# Fitting a helical minibinder to a LacI family regulator

This site poses a problem of mixed chemistry: charged side chains lie beside hydrophobic ones, and small alanines and glycines leave the backbone within reach. A binder must cover the nonpolar surface without stranding a charge. The target is a LacI family transcriptional regulator from Burkholderiales, and the binder has 82 residues.

Target sequence: MSEMFNPPHPGETLREDVLPSLGLQVGEVADQLGVSRVTFSRVLNGRAGISPEMALRLEKWLGEERGGSAAAWLAQQAAYDLWQARKASKGRIARVKRLKTAVNGEGLALTM

Starting binder: NDDDDDEDDPNETPEERATRKLLKKAHRAVAKALKALRKRKKKVKKKVDAGSKAGKKELAHLLRMIARYTRLDNAILHMLNQ

Structure prediction before any mutation:
Amino acid sequence: MSEMFNPPHPGETLREDVLPSLGLQVGEVADQLGVSRVTFSRVLNGRAGISPEMALRLEKWLGEERGGSAAAWLAQQAAYDLWQARKASKGRIARVKRLKTAVNGEGLALTM
Amino acid sequence: NDDDDDEDDPNETPEERATRKLLKKAHRAVAKALKALRKRKKKVKKKVDAGSKAGKKELAHLLRMIARYTRLDNAILHMLNQ
Repeated sequence: MSEMFNPPHPGETLREDVLPSLGLQVGEVADQLGVSRVTFSRVLNGRAGISPEMALRLEKWLGEERGGSAAAWLAQQAAYDLWQARKASKGRIARVKRLKTAVNGEGLALTM
Repeated sequence: NDDDDDEDDPNETPEERATRKLLKKAHRAVAKALKALRKRKKKVKKKVDAGSKAGKKELAHLLRMIARYTRLDNAILHMLNQ
């Protein structure tokens, strides 16, 4: 399998780990976070990412010691987004040419 | 696209450097979260060993989060080594 290190979607963490371990329904969690059910459901199903505001709400709600760190939620989101963008945009990114200037420095060869 | 290190790589573009620094920051954030989770796990496990039923539920949650954040950190470290 060529993608064994695929970063998990942050909504998966909420859906697969957080909600089941707490025994709470989607509507109950949305109420406790102070967001609409639609907003929270979109995050759970991967149709919306975790915004900085949502990350802060999750941190306040869970506490850092129970996995609610806002920085950790945003790290999950960034890792997922970068991985997905690399997969989806491979051809488009390949057409971007490296900047040709002295700013790139002189070529120390990449030692691979 | 490739890369070493804490020092600036002379072959690295400014954008690549910014991405690598962002991922290093993400790694540090997840590592700190894991440390906090493990510390809390130790406290809760003592309560579970002493018979706490509420502690059993929290311990299960903590174990799930530790596993999840470990997988996340592995993915971040993998991207840093690309």

All structures and changes in binding here are computed, not measured. Every mutation is in the binder, and each variant is compared with the baseline, the best design so far.

## The two helices and the target's Arg66 loop

Would you keep the tyrosine 69 to leucine variant or drop it?

Result: Drop it; predicted binding suffers badly. Tyr69, on the second helix, packs against the target's Gly67 and Ala72 and hydrogen-bonds to the Gly67 backbone. Leucine leaves no reliable binding pose, perhaps because it lacks both the reach and the hydroxyl.

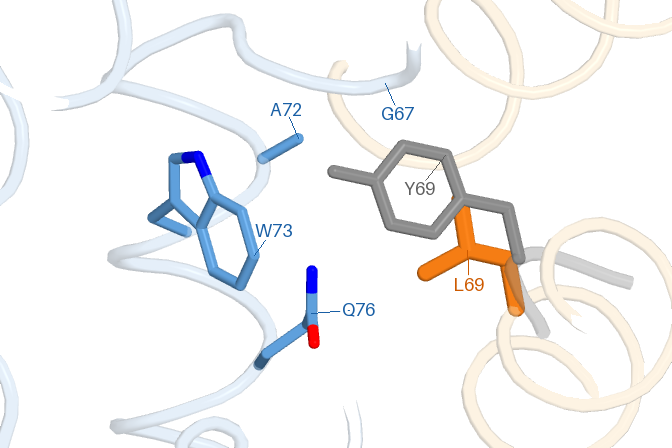
Tyrosine 69 to leucine near the target's Gly67 and Ala72, with the old side chain gray, the new one orange and target residues blue. The close-ups each come from a single predicted structure, whose polar contacts are dashed; some don't hold up in repeat predictions, and the text doesn't count them.

Do valine 30 to proline and leucine 72 to lysine together cost us any binding?

Result: Yes, a great deal is predicted to be lost. Val30 grazes the target's Ala75, and Leu72 rests on its Gln76. The variant has no dependable pose. Proline may distort the first helix, or lysine may put charge in a packed spot; the pair cannot tell us which.

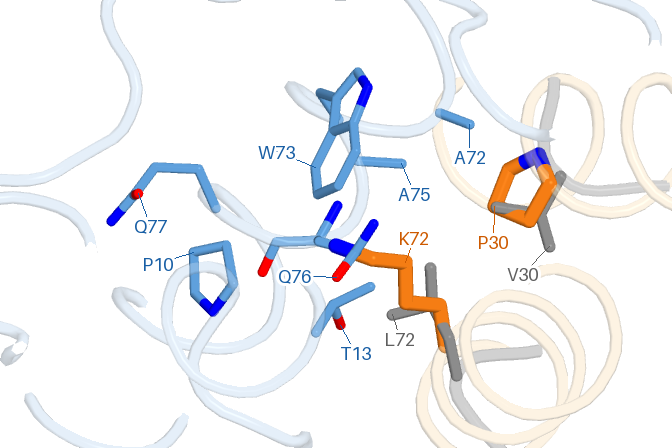
Valine 30 to proline and leucine 72 to lysine, laid onto the earlier pose near the target's Ala75 and Gln76.

Would arginine 40 to glycine make the binder better?

Result: Probably not; it looks far worse. Arg40, on the first helix, packs against the target's Glu65, despite the like charge of target Arg66 nearby. With glycine, the model cannot place the binder confidently. Lost packing and a floppier helix plausibly outweigh any relief from repulsion.

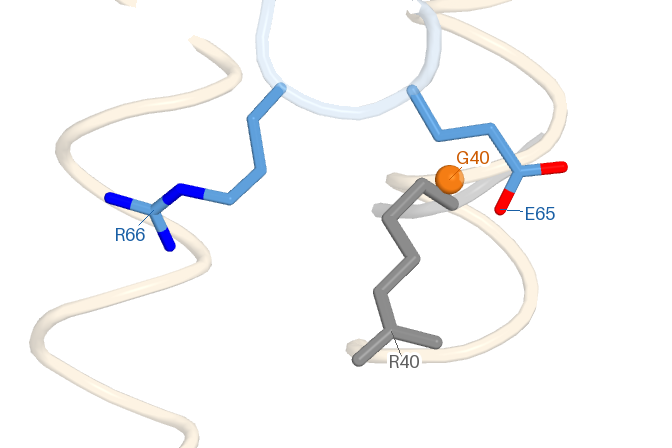
Arginine 40 to glycine beside the target's Glu65 and Arg66.

What is the expected affinity change for histidine 61 to tyrosine?

Result: An increase, and this variant becomes the baseline. His61, on the second helix, hydrogen-bonds to the target's Ser21 and Arg66 backbone. Tyrosine gives up the serine bond, keeps the backbone bond and reaches the target's Val18, Leu22 and Leu62. The larger ring seems to suit this hydrophobic patch.

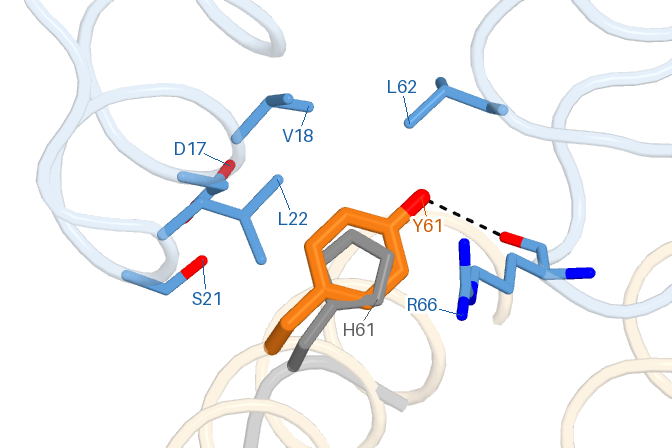
Histidine 61 to tyrosine among the target's Val18, Ser21, Leu22, Leu62 and Arg66.

## The flanks and the charged contacts

Should histidine 78 to asparagine bind worse than the baseline?

Result: No, it is predicted to bind about the same, so the baseline stays. His78, late in the second helix, touches the target's Phe5, while asparagine makes no lasting contact. That peripheral packing apparently contributes little.

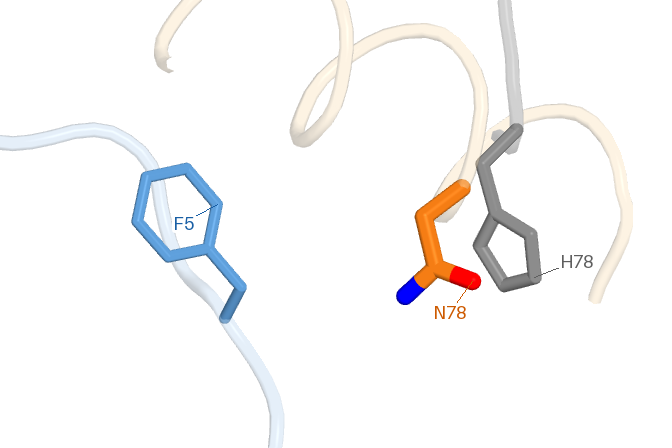
Histidine 78 to asparagine near the target's Phe5.

Would you keep or drop leucine 37 to phenylalanine?

Result: Either way; predicted binding hardly shifts, and leucine stays. Leu37, on the first helix, covers the target's Arg66 and Gly67. Phenylalanine also reaches target Glu65 and Gly68, but Tyr61 loses touch with target Leu22. With other contacts rearranging too, wider coverage brings no net gain.

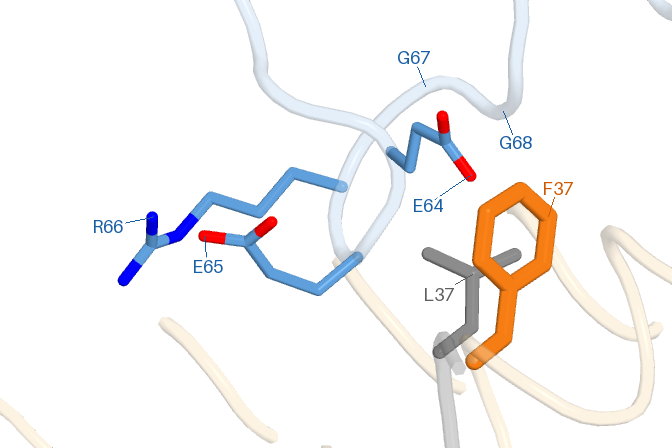
Leucine 37 to phenylalanine against the target's Glu65, Arg66, Gly67 and Gly68.

Is there a cost to combining glutamate 58 to valine with arginine 68 to isoleucine?

Result: Yes, a large predicted loss, with no trustworthy pose. On the second helix, Glu58 forms a salt bridge with the target's Arg66, and Arg68 pairs with its Glu12, Glu16 and Asp17. Nonpolar replacements probably leave those charges without partners, though neither mutation can be blamed alone.

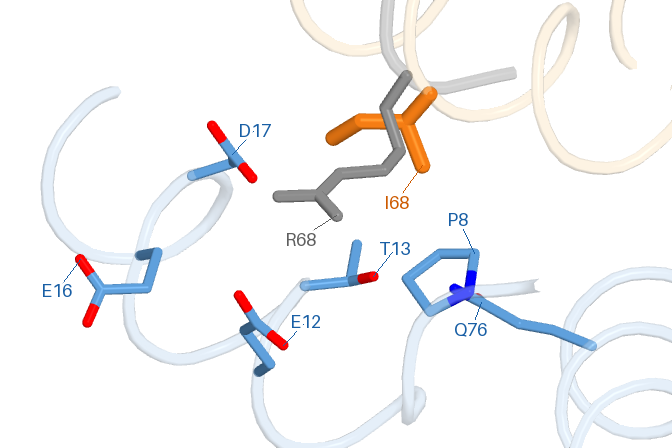
Arginine 68 to isoleucine facing the target's Glu12, Thr13, Glu16 and Asp17.

## The first helix and the loop before it

Would threonine 19 to alanine improve the binder?

Result: Probably, yes, and it becomes the baseline. Thr19 packs on the target's Leu82 and hydrogen-bonds to its Arg86. Alanine keeps only the packing, while binder Leu23 joins in on Leu82 and the binder's Pro10 backbone bonds to target Arg98. Alanine's preference for helices may more than repay the lost bond.

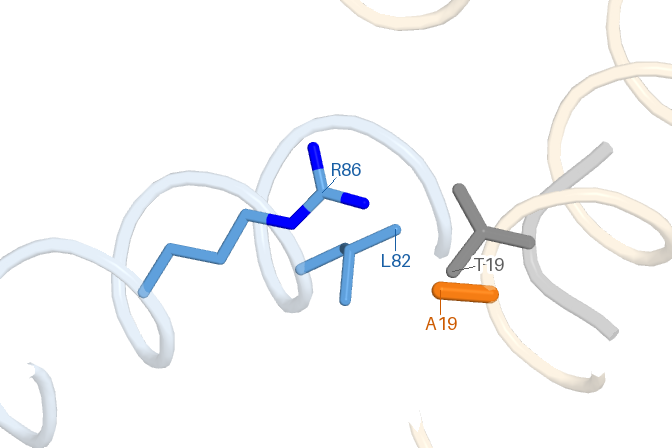
Threonine 19 to alanine beside the target's Leu82 and Arg86.

How is affinity expected to change with leucine 22 to alanine plus glutamate 58 to aspartate?

Result: A large decrease. Binder Leu22 packs against the target's Ala78, a contact alanine loses. Asp58 retains the salt bridge to target Arg66. Lost packing is a tempting explanation, but the shorter acid could also strain the fit.

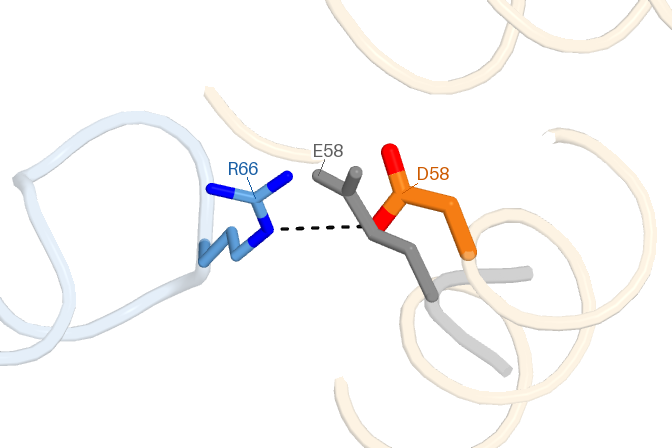
Glutamate 58 to aspartate opposite the target's Arg66.

Should glutamate 12 to leucine with leucine 37 to asparagine bind worse than the baseline?

Result: Yes, far worse in the prediction, with no settled pose. The binder's Glu12, in a loop, bonds to target Arg98 through its backbone, which leucine could in principle also do. Asparagine replacing the nonpolar cover on target Arg66 and Gly67 seems the likelier cause, although it is not tested alone.

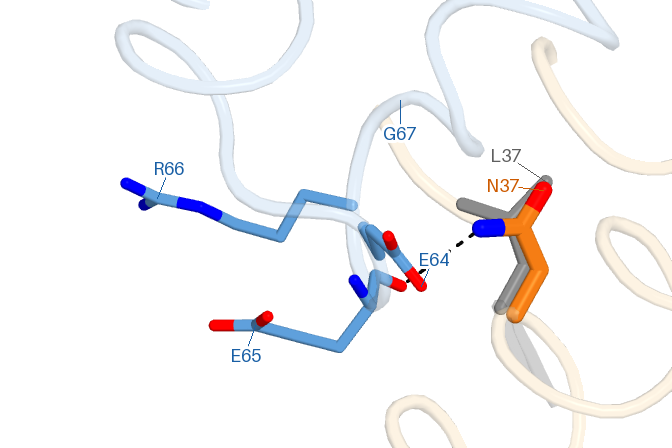
Leucine 37 to asparagine by the target's Glu65, Arg66 and Gly67.

Would you keep or drop leucine 37 to arginine?

Result: Drop it; predicted binding falls sharply, and no convincing pose remains. Arginine brings positive charge to the spot where leucine packs on the target's Arg66 and Gly67. Since phenylalanine is tolerated, polarity seems a greater problem than bulk.

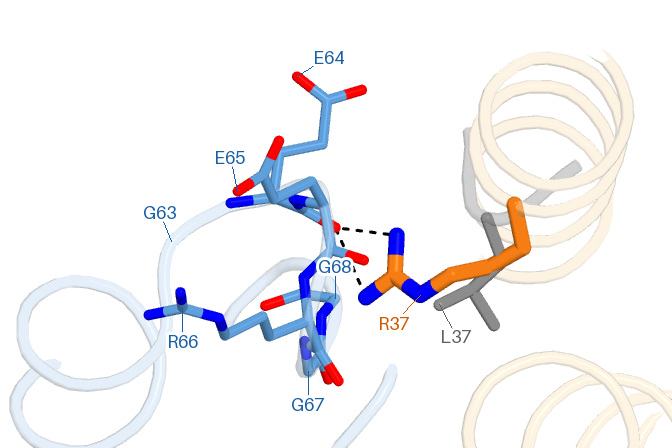
Leucine 37 to arginine near the target's Glu65, Arg66 and Gly67.

Do aspartate 8 to glutamate and alanine 19 to glutamate cost us anything?

Result: No, predicted binding gains greatly, and both enter the baseline. Binder position 8, in a loop, has no steady target contact before or after. Glu19 keeps the packing on target Leu82 and adds a salt bridge to target Arg86, which the binder's Met79 and Gln82 now touch too. The backbone bonds to target Arg98 disappear. The new charge pair is a plausible cause, but the mutations arrive together.

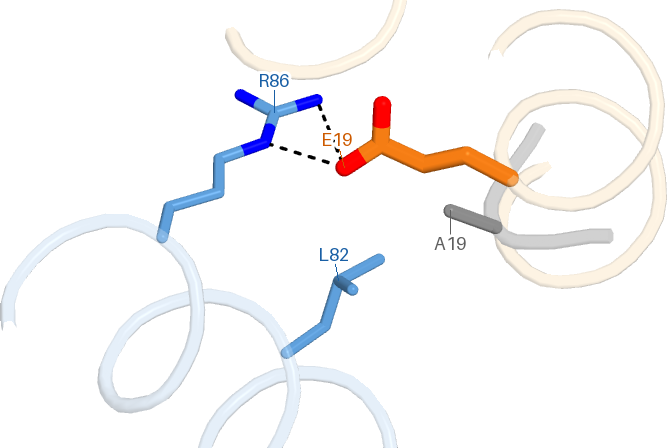
Alanine 19 to glutamate beside the target's Leu82 and Arg86.

## The target's acidic patch and the Arg66 loop

Would arginine 68 to histidine make a better binder?

Result: Probably not; it looks worse. Arg68's salt bridges to the target's Glu12 and Asp17 give way to hydrogen bonds with its Thr13 and Gln76, and binder Tyr69 loses its own hold on Gln76. Histidine may be disturbing its neighbor as well as giving up charge.

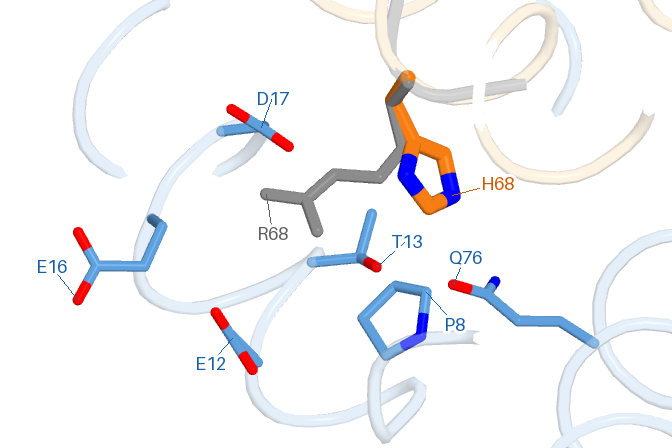
Arginine 68 to histidine among the target's Glu12, Thr13, Asp17 and Gln76.

What affinity change is expected from arginine 64 to histidine with arginine 68 to glutamine?

Result: None to speak of, so both arginines stay. Arg64 bonds to the target's Glu16 backbone, whereas His64 bonds to its Asp17. Gln68 gives up the salt bridges but hydrogen-bonds to target Thr13 and still packs on Asp17. A suitable pair of polar residues can apparently stand in for the charges.

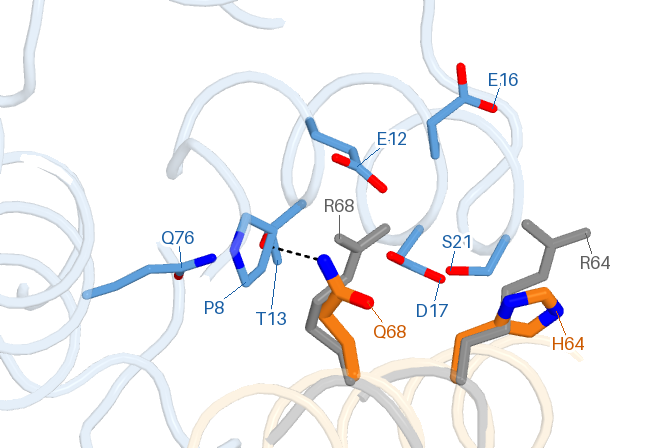
Arginine 64 to histidine and arginine 68 to glutamine facing the target's Thr13, Glu16, Asp17 and Ser21.

On the present baseline, should leucine 37 to arginine bind worse?

Result: Yes, it is again predicted to be far worse. Leucine's packing on the target's Arg66 and Gly67 gives way to an uncertain pose. The gains elsewhere do not appear to offset placing like charges together.

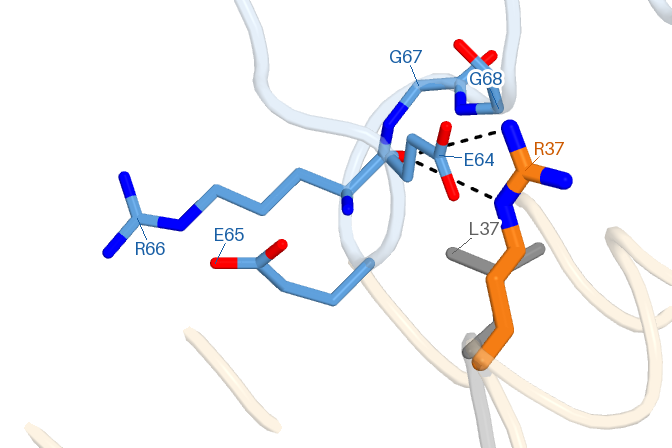
Leucine 37 to arginine alongside the target's Arg66, Gly67 and Gly68.

## Along the first helix

Would you keep or drop glutamate 19 to isoleucine?

Result: Drop it; predicted binding suffers heavily. Isoleucine still packs on the target's Leu82 but cannot pair with its Arg86, and binder Met79 loses its backbone bond to that arginine. This single mutation supports a real role for Glu19. Branching near the backbone, shared with threonine, may also be unfavorable.

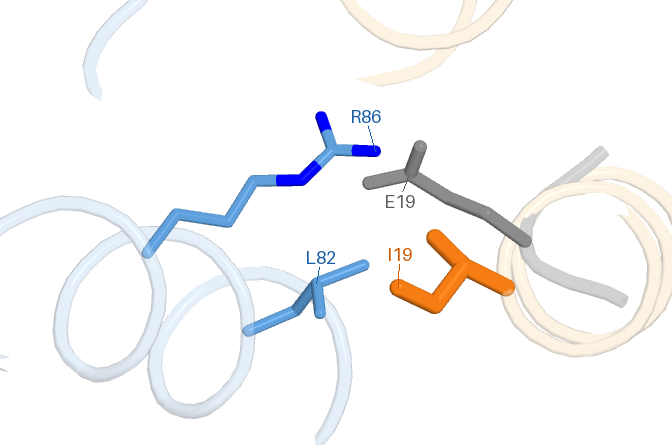
Glutamate 19 to isoleucine next to the target's Leu82 and Arg86.

Does valine 30 to methionine cost us any binding?

Result: No, it gains predicted binding and becomes the baseline. Valine only brushes the target's Ala75, while methionine packs against it. The longer, flexible side chain probably fills the space above this small residue.

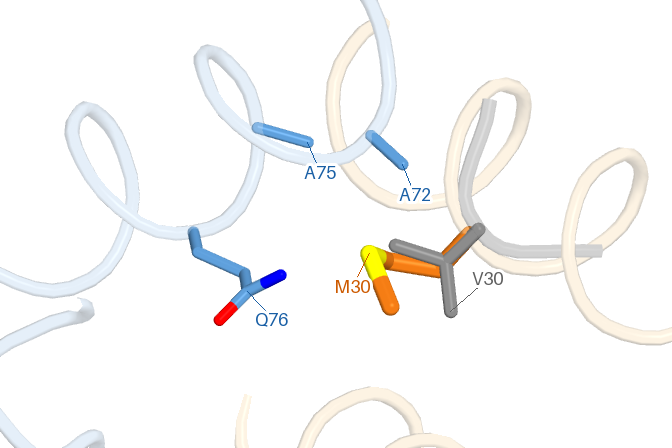
Valine 30 to methionine near the target's Ala72, Ala75 and Gln76.

Would alanine 36 to arginine make the binder better?

Result: Probably not; it looks unchanged, and alanine stays. Ala36 scarcely reaches the target's Glu64 and Glu65. Arginine packs against Glu64 and forms a salt bridge with it, but at this edge, competition from water may cancel the benefit.

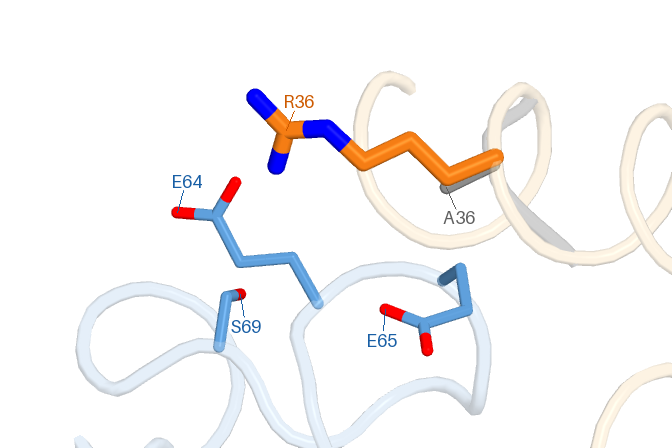
Alanine 36 to arginine near the target's Glu64 and Glu65.

## What this target wants from a binder

The best design carries aspartate 8 to glutamate, threonine 19 to glutamate, valine 30 to methionine and histidine 61 to tyrosine. It is predicted to bind far better than the start, with a confidently modelled interface.

Final binder: NDDDDDEEDPNETPEERAERKLLKKAHRAMAKALKALRKRKKKVKKKVDAGSKAGKKELAYLLRMIARYTRLDNAILHMLNQ

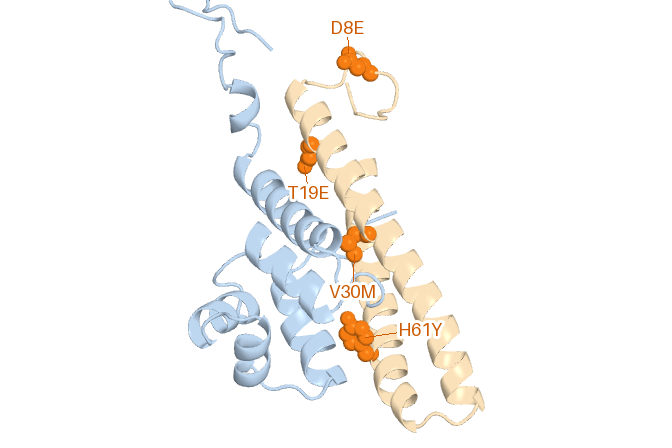
The final complex, with the target pale blue, the binder pale orange and side chains that differ from the start as orange spheres.

On the first helix, the predictions favor glutamate at 19 facing the target's Arg86, methionine at 30 over its Ala75, and leucine or phenylalanine at 37 on its Arg66 loop. On the second, they favor tyrosines at 61 and 69, each combining packing with a hydrogen bond to the target's backbone. Opposite the target's acidic patch, arginines at 64 and 68 serve, as does histidine 64 paired with glutamine 68. Binder Leu22, Glu58 and Leu72 are prudent to retain, though they are tested only in double mutations.

The predictions disfavor isoleucine at 19, arginine at 37, glycine at 40, histidine alone at 68 and leucine at 69. They also suggest that extra contacts at the edge, even a salt bridge, need not improve binding.